# Shaping a nanobody against ribosomal protein L9

The target was 50S ribosomal protein L9 from a Sporichthyaceae bacterium, possibly a single domain of it.

Target sequence: MALEASPVKLNVKAGEAGRLFGSVTEKDVALAVRQAGGPDVDRRRIALADHIKTVGTYKVKVTLHPKVIATINLEVAKA

Starting nanobody: QVQLVESGGGSVQAGGSLRLSCAASGTGPRIKAVGWFRQAPGKEREGVAALYINFNAPYYADSVKGRFTVSLDNAKNTVYLQMNSLKPEDTALYYCAAASRSVNSLLPPSEYDYWGQGTQVTVSA

The predicted pose of the binder on its target:
Amino acid sequence: MALEASPVKLNVKAGEAGRLFGSVTEKDVALAVRQAGGPDVDRRRIALADHIKTVGTYKVKVTLHPKVIATINLEVAKA
Amino acid sequence: QVQLVESGGGSVQAGGSLRLSCAASGTGPRIKAVGWFRQAPGKEREGVAALYINFNAPYYADSVKGRFTVSLDNAKNTVYLQMNSLKPEDTALYYCAAASRSVNSLLPPSEYDYWGQGTQVTVSA
Repeated sequence: MALEASPVKLNVKAGEAGRLFGSVTEKDVALAVRQAGGPDVDRRRIALADHIKTVGTYKVKVTLHPKVIATINLEVAKA
Repeated sequence: QVQLVESGGGSVQAGGSLRLSCAASGTGPRIKAVGWFRQAPGKEREGVAALYINFNAPYYADSVKGRFTVSLDNAKNTVYLQMNSLKPEDTALYYCAAASRSVNSLLPPSEYDYWGQGTQVTVSA
């Protein structure tokens, strides 16, 4: 239980059908990584290929350290 | 409170292998990172291998890269250190440590809040 992983979660404002009112940014992802126990990451090293427009789970590549790259499952959920 | 218990230490000839285990138990804050550290007599404690729990993202000291592998078994609440191609200079008391806060670097001992009592690894020529 002490070593159990938790999701990297980002709560956003969304309307009907889970459509976001705004975009998820690299800054939002960096904060979510920090809240999940990761380091302060450089937002320019976060690979958001497309705008995230709806709630869901997305795979995002993040450089946690110059020699450590992780692919995270980012959970984007309605607040 | 979080408790860490190391096991798997022992004596082995150079070129051999050992697997260390760090079993976590008790109650406390969620752990963000786990690391293995070692201290040889007369030397400072140094980070060997560690990982961010939520990312399963390991990092290794240059002296062990390619020979040691850190891994996590969530079901057993245990972190392992697989040590291959052991050398006499790997002889040390090995400690498991855990951080309950976010850390920017995995190898500094100062980043870690909880420590085990250590398990001895001795590698003879």

The site comprised the target's N-terminal segment (M1 to V8), a helix end (V33 to A36), the following loop (G37 to D40) and strand residues between L64 and I72. Numbering is sequential along each chain. All structures and binding changes here were computed, not measured. Each round mutated the parent, the best design so far.

## 1. Y52R/Y59V

Y52R/Y59V was flagged for a large predicted affinity loss. In the parent's CDR2, Y52 lay against target G38, P39 and L64, and Y59 against target H65 and V68. The variant could not be placed reliably. Losing two aromatic rings probably cost packing, though their shares could not be separated.

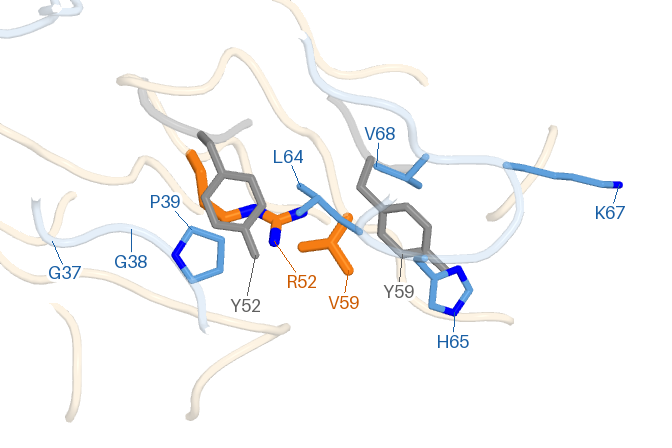
Y52R/Y59V near target P39, L64, H65 and V68, with old side chains gray, new ones orange and target residues blue. Each close-up shows one of several predicted models, with close polar atoms joined by dashes; some don't hold up in repeat predictions, and the text doesn't count them.

## 2. R30H/Y52F

The model said R30H/Y52F greatly weakened the interface. CDR1 residue R30 had hydrogen-bonded to the target's E4 backbone and touched its S6. Histidine shortened that reach, while phenylalanine removed the hydroxyl of binder Y52. Either could have mattered, and no dependable structure emerged to distinguish them.

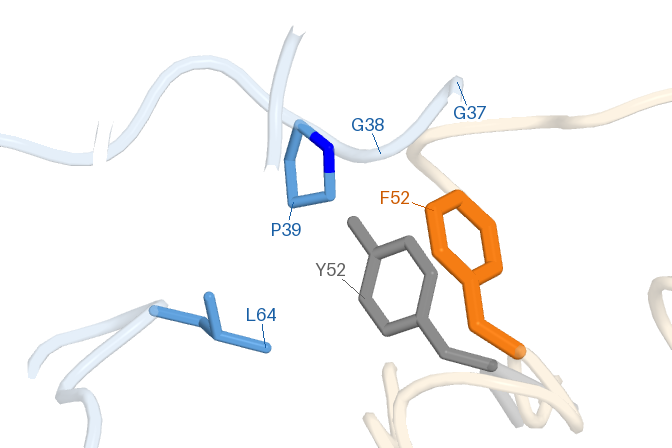
Y52F beside target G38, P39 and L64.

## 3. I31L/Y52H

Here I31L/Y52H was examined, and predicted binding was sharply diminished. CDR1 residue I31 had rested on target A2 and L3, sharing a backbone hydrogen bond with A2. Leucine changed the branching, and histidine offered the target loop a smaller, more polar ring, but their contacts remained uncertain.

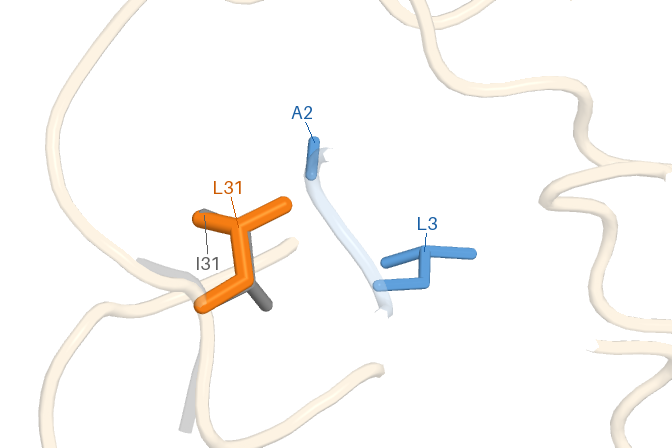
I31L overlaid on the parent's pose, beside target A2 and L3.

## 4. I31V/K32Y

Modeling suggested that, upon I31V/K32Y, the binder gained affinity. V31 kept contact with target L3 but let go of A2. Y32 covered target A36 and G37, where lysine had reached only G37. In CDR3, V103 gained a backbone hydrogen bond with target G37, while N104 lost its packing against target P39. The broad ring may have suited the helix end, but neither mutation was tested alone. Both were carried forward.

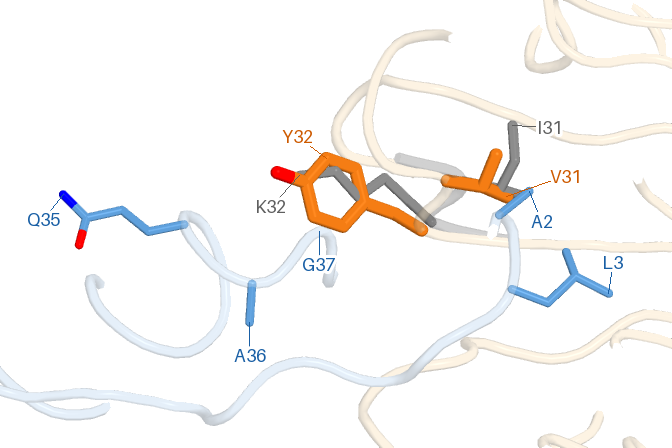
I31V/K32Y with target A2, L3, A36 and G37.

## 5. Y32K/P108N

The Y32K/P108N variant's predicted affinity seemed about the same as the parent's. K32 traded packing on target A36 for a hydrogen bond to the target's Q35 backbone. Binder R30 gained a salt bridge with target E4, and binder N54 lost a hydrogen bond to target S6. CDR3 position 108 made no lasting contact either way. These exchanges may have balanced, and the parent stayed.

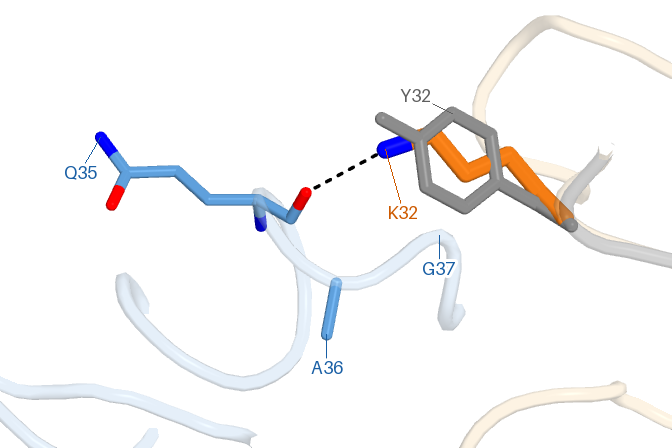
Y32K beside target Q35, A36 and G37.

## 6. R101Y

With R101Y applied, binding was predicted to be greatly reduced. CDR3 residue R101 had only grazed target G37, and the variant had no reliable placement, so contacts did not explain the loss. Arginine may have supported the CDR3 conformation.

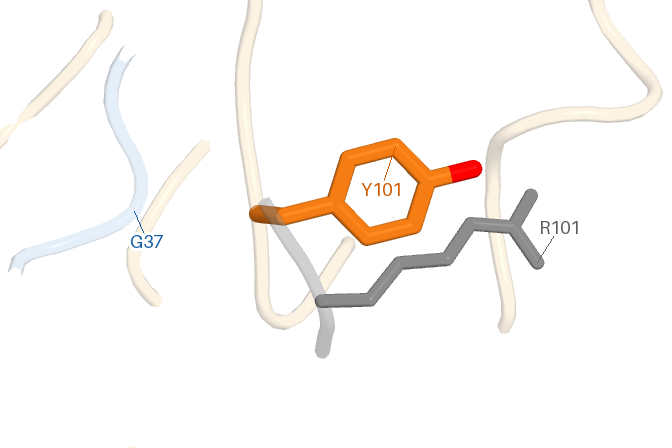
R101Y overlaid on the parent's pose, near target G37.

## 7. R30L/S102Q

R30L/S102Q drew a flag for a steep loss of computed affinity. In the parent, R30 hydrogen-bonded to target S6, while CDR3 residue S102 bonded to the target's R34 backbone and lay against its G37. Leucine's side chain could not hydrogen-bond, and glutamine may have crowded the helix end, although the new arrangement was unresolved.

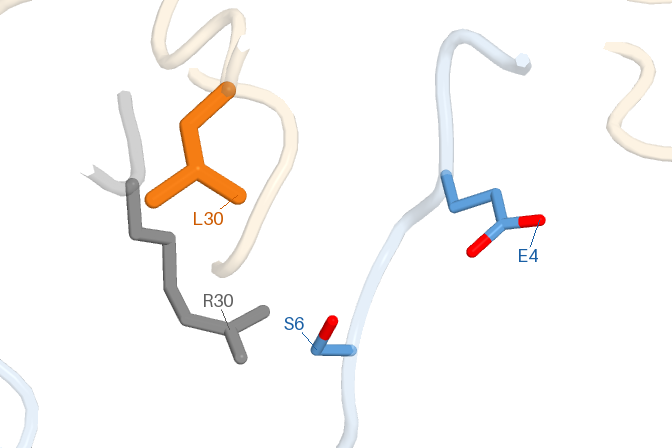
R30L beside target E4 and S6.

## 8. S102G/L106P

According to the model, S102G/L106P strengthened the interface. G102 gave up serine's hydrogen bond to target R34, and binder N104 lost its bond to R34 too. P106 brushed target H65, where leucine had made no steady contact, and binder Y52 gained packing and a hydrogen bond with that histidine. Flexible glycine and rigid proline may together have reshaped CDR3, helping indirectly. Both entered the parent.

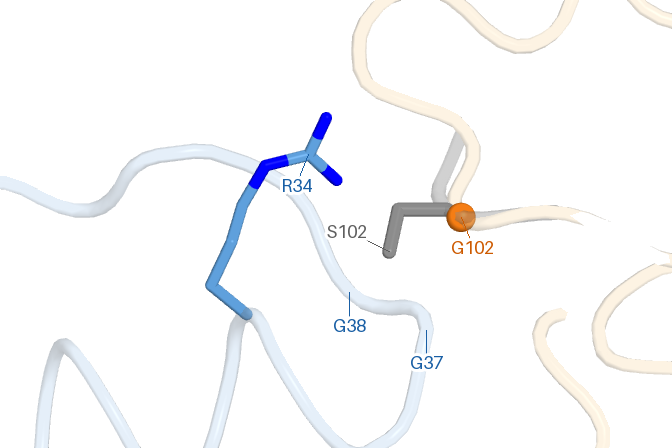
S102G near target R34, G37 and G38.

## 9. R30Q

When R30Q was examined, predicted binding was enhanced. In this parent R30 merely rested against target S6, whereas Q30 hydrogen-bonded to both S6 and the target's E4 backbone. An amide can donate and accept hydrogen bonds, and these two apparently outweighed one that binder N54 lost to target S6. Q30 was kept.

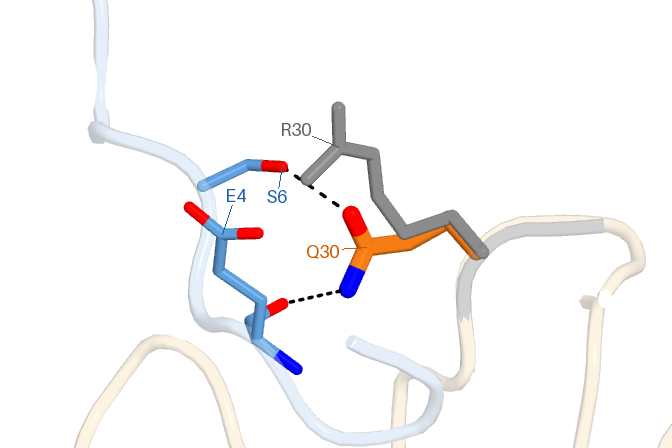
R30Q beside target E4 and S6.

## 10. Y52H

Modeling suggested that Y52H cost the binder much of its affinity. Tyrosine had covered target G38, P39 and H65 and bonded to H65, but histidine only bonded to the target's G37 backbone. Binder N104 also lost target P39 and its bond to the target's D40 backbone. New contacts, including a salt bridge from binder D62 to target K67, did not compensate. Tyrosine's reach seemed necessary to span loop and strand.

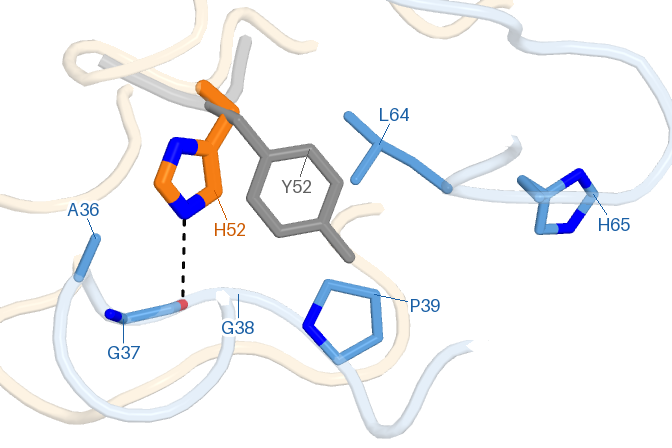
Y52H among target G37, G38, P39 and H65.

## 11. N54D/N104F

The N54D/N104F variant's computed affinity appeared far lower than the parent's. CDR2 residue N54 had bonded to the backbone of target S6 and A36, and N104 to the backbone and side chain of target D40. No trustworthy complex emerged, but neither new side chain could donate a hydrogen bond, a plausible cause.

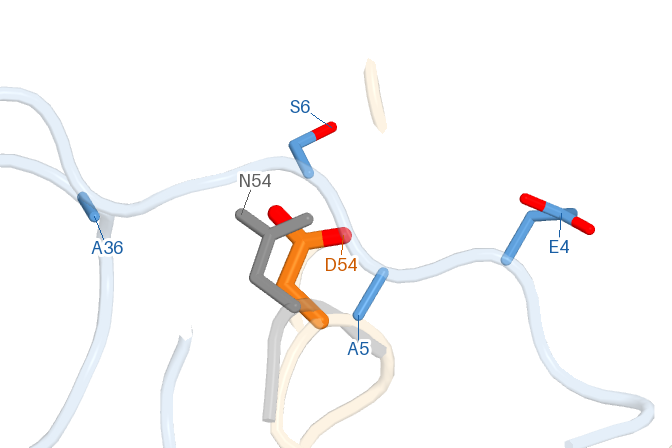
N54D near target S6 and A36.

## 12. Y32H/V103M

With Y32H/V103M applied, expected binding was reduced. H32 still touched target A36 and G37. Binder position 103 exchanged its backbone bond with target G37 for one to target R34, and binder N104 also bonded to R34 while leaving target P39. This CDR3 shift may have been the cost, though the smaller ring at position 32 could have contributed.

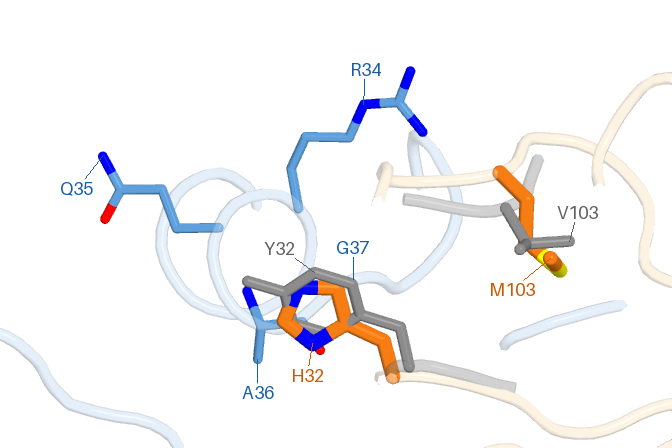
Y32H/V103M with target R34, A36 and G37.

## 13. Y32K/S105D

The flag on Y32K/S105D was a large predicted affinity loss. K32 touched target G37 but no longer A36, and binder Q30 lost its bond to target S6. CDR3 position 105 had no stable contact before or after. Lysine had been tolerated in round 5, casting suspicion on aspartate's negative charge, but the parent and partner mutation differed then.

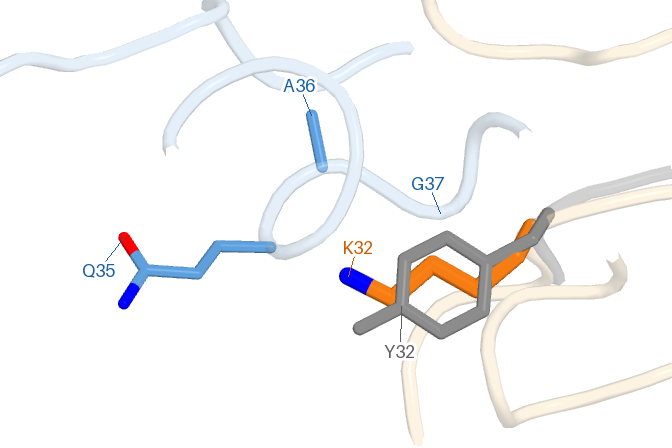
Y32K near target Q35, A36 and G37.

## 14. Q30S/Y32K

The model indicated that Q30S/Y32K weakened the interface. S30 only skimmed target A2, probably being too short for glutamine's bonds to target E4 and S6. K32 again gave up target A36, so both mutations removed contacts.

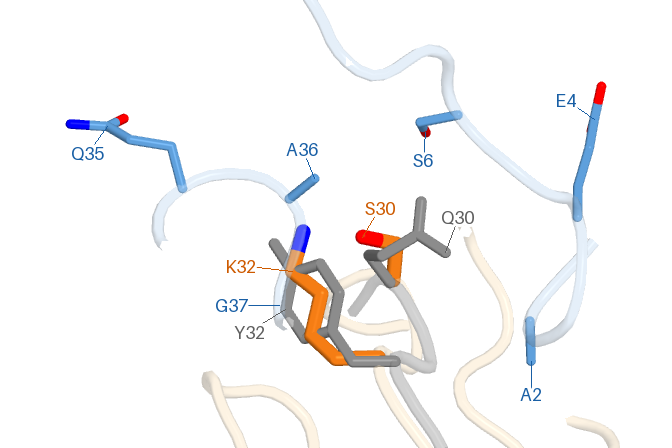
Q30S/Y32K with target A2, E4, S6 and A36.

## 15. Y52N/F55Y

Y52N/F55Y was examined next, and modeled binding fell steeply. CDR2 residue F55 had nestled among target V8, V33, A36, G38, L64 and I72. An added hydroxyl may have suited that nonpolar pocket poorly, but losing binder Y52 could have sufficed, and the variant's position was uncertain.

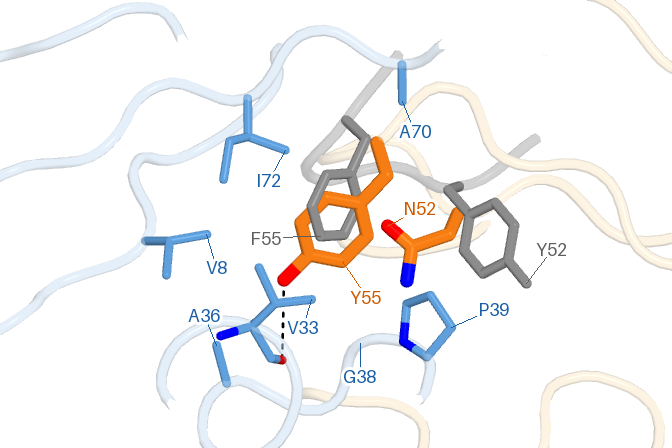
Y52N/F55Y among target V8, V33, P39 and I72.

## 16. Y52S/V103L

Modeling suggested that, upon Y52S/V103L, the binder lost a great deal of affinity. L103 preserved the backbone bond with target G37, whereas S52 kept none of tyrosine's contacts. Shrinking position 52 was therefore the likelier cause.

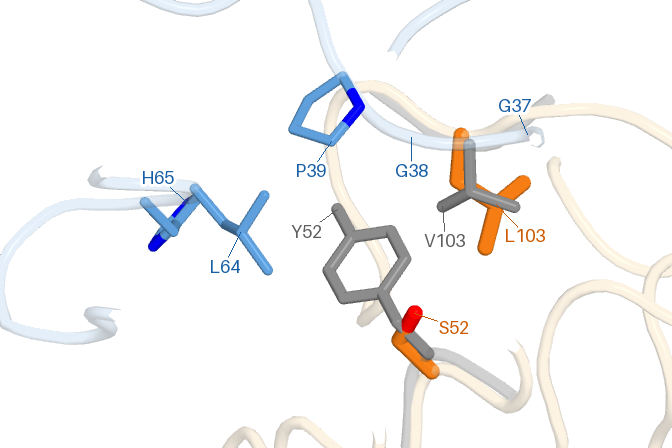
Y52S/V103L near target G37, P39 and H65.

## 17. Y32E/Y52N

The Y32E/Y52N variant's predicted affinity seemed far below the parent's. The two tyrosines had covered target A36 through P39, along with H65. Smaller polar side chains probably could not replace that packing, though no convincing bound structure was available to check.

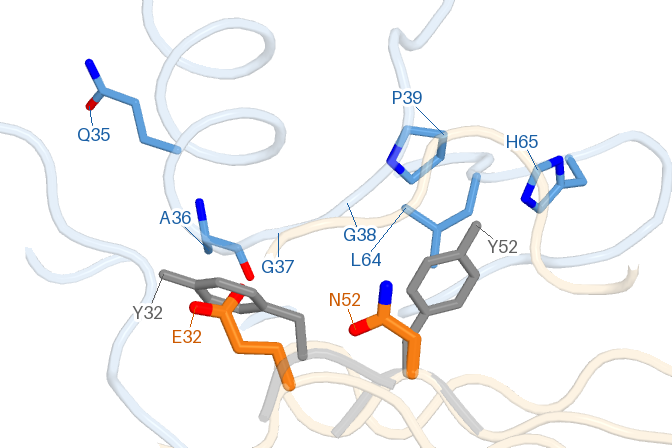
Y32E/Y52N overlaid on the parent's pose, near target A36, G37, P39 and H65.

## What the target wanted

The best design came from round 9 and carried R30Q/I31V/K32Y/S102G/L106P. It was predicted to bind far better than the start, with moderate confidence in its interface.

Final nanobody: QVQLVESGGGSVQAGGSLRLSCAASGTGPQVYAVGWFRQAPGKEREGVAALYINFNAPYYADSVKGRFTVSLDNAKNTVYLQMNSLKPEDTALYYCAAASRGVNSPLPPSEYDYWGQGTQVTVSA

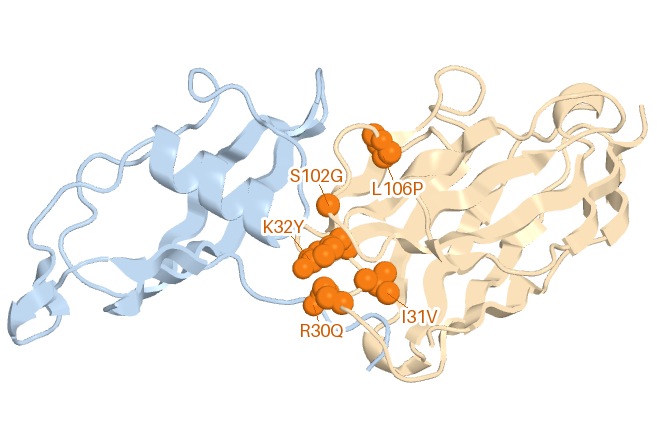
The final complex, with the target pale blue, the binder pale orange and side chains that differ from the start as orange spheres.

The predictions most clearly favored tyrosine at binder position 52, bridging target G38, P39 and H65, and glutamine at 30, bonding to target E4 and S6. Binder F55 filled the hydrophobic pocket, Y59 covered the strand, and N54 and N104 supplied hydrogen-bonding amides, though none was mutated alone. Framework A24, L72 and N77 gathered around target L3.

Two binder pairs were also favored: small, nonpolar V31 with aromatic Y32, and G102 with P106 in a CDR3 that kept V103 bonded to target G37. The predictions argued against replacing Y52 or putting tyrosine at 101 and, more tentatively, against serine at 30, a larger residue at 102 or an acidic one at 105.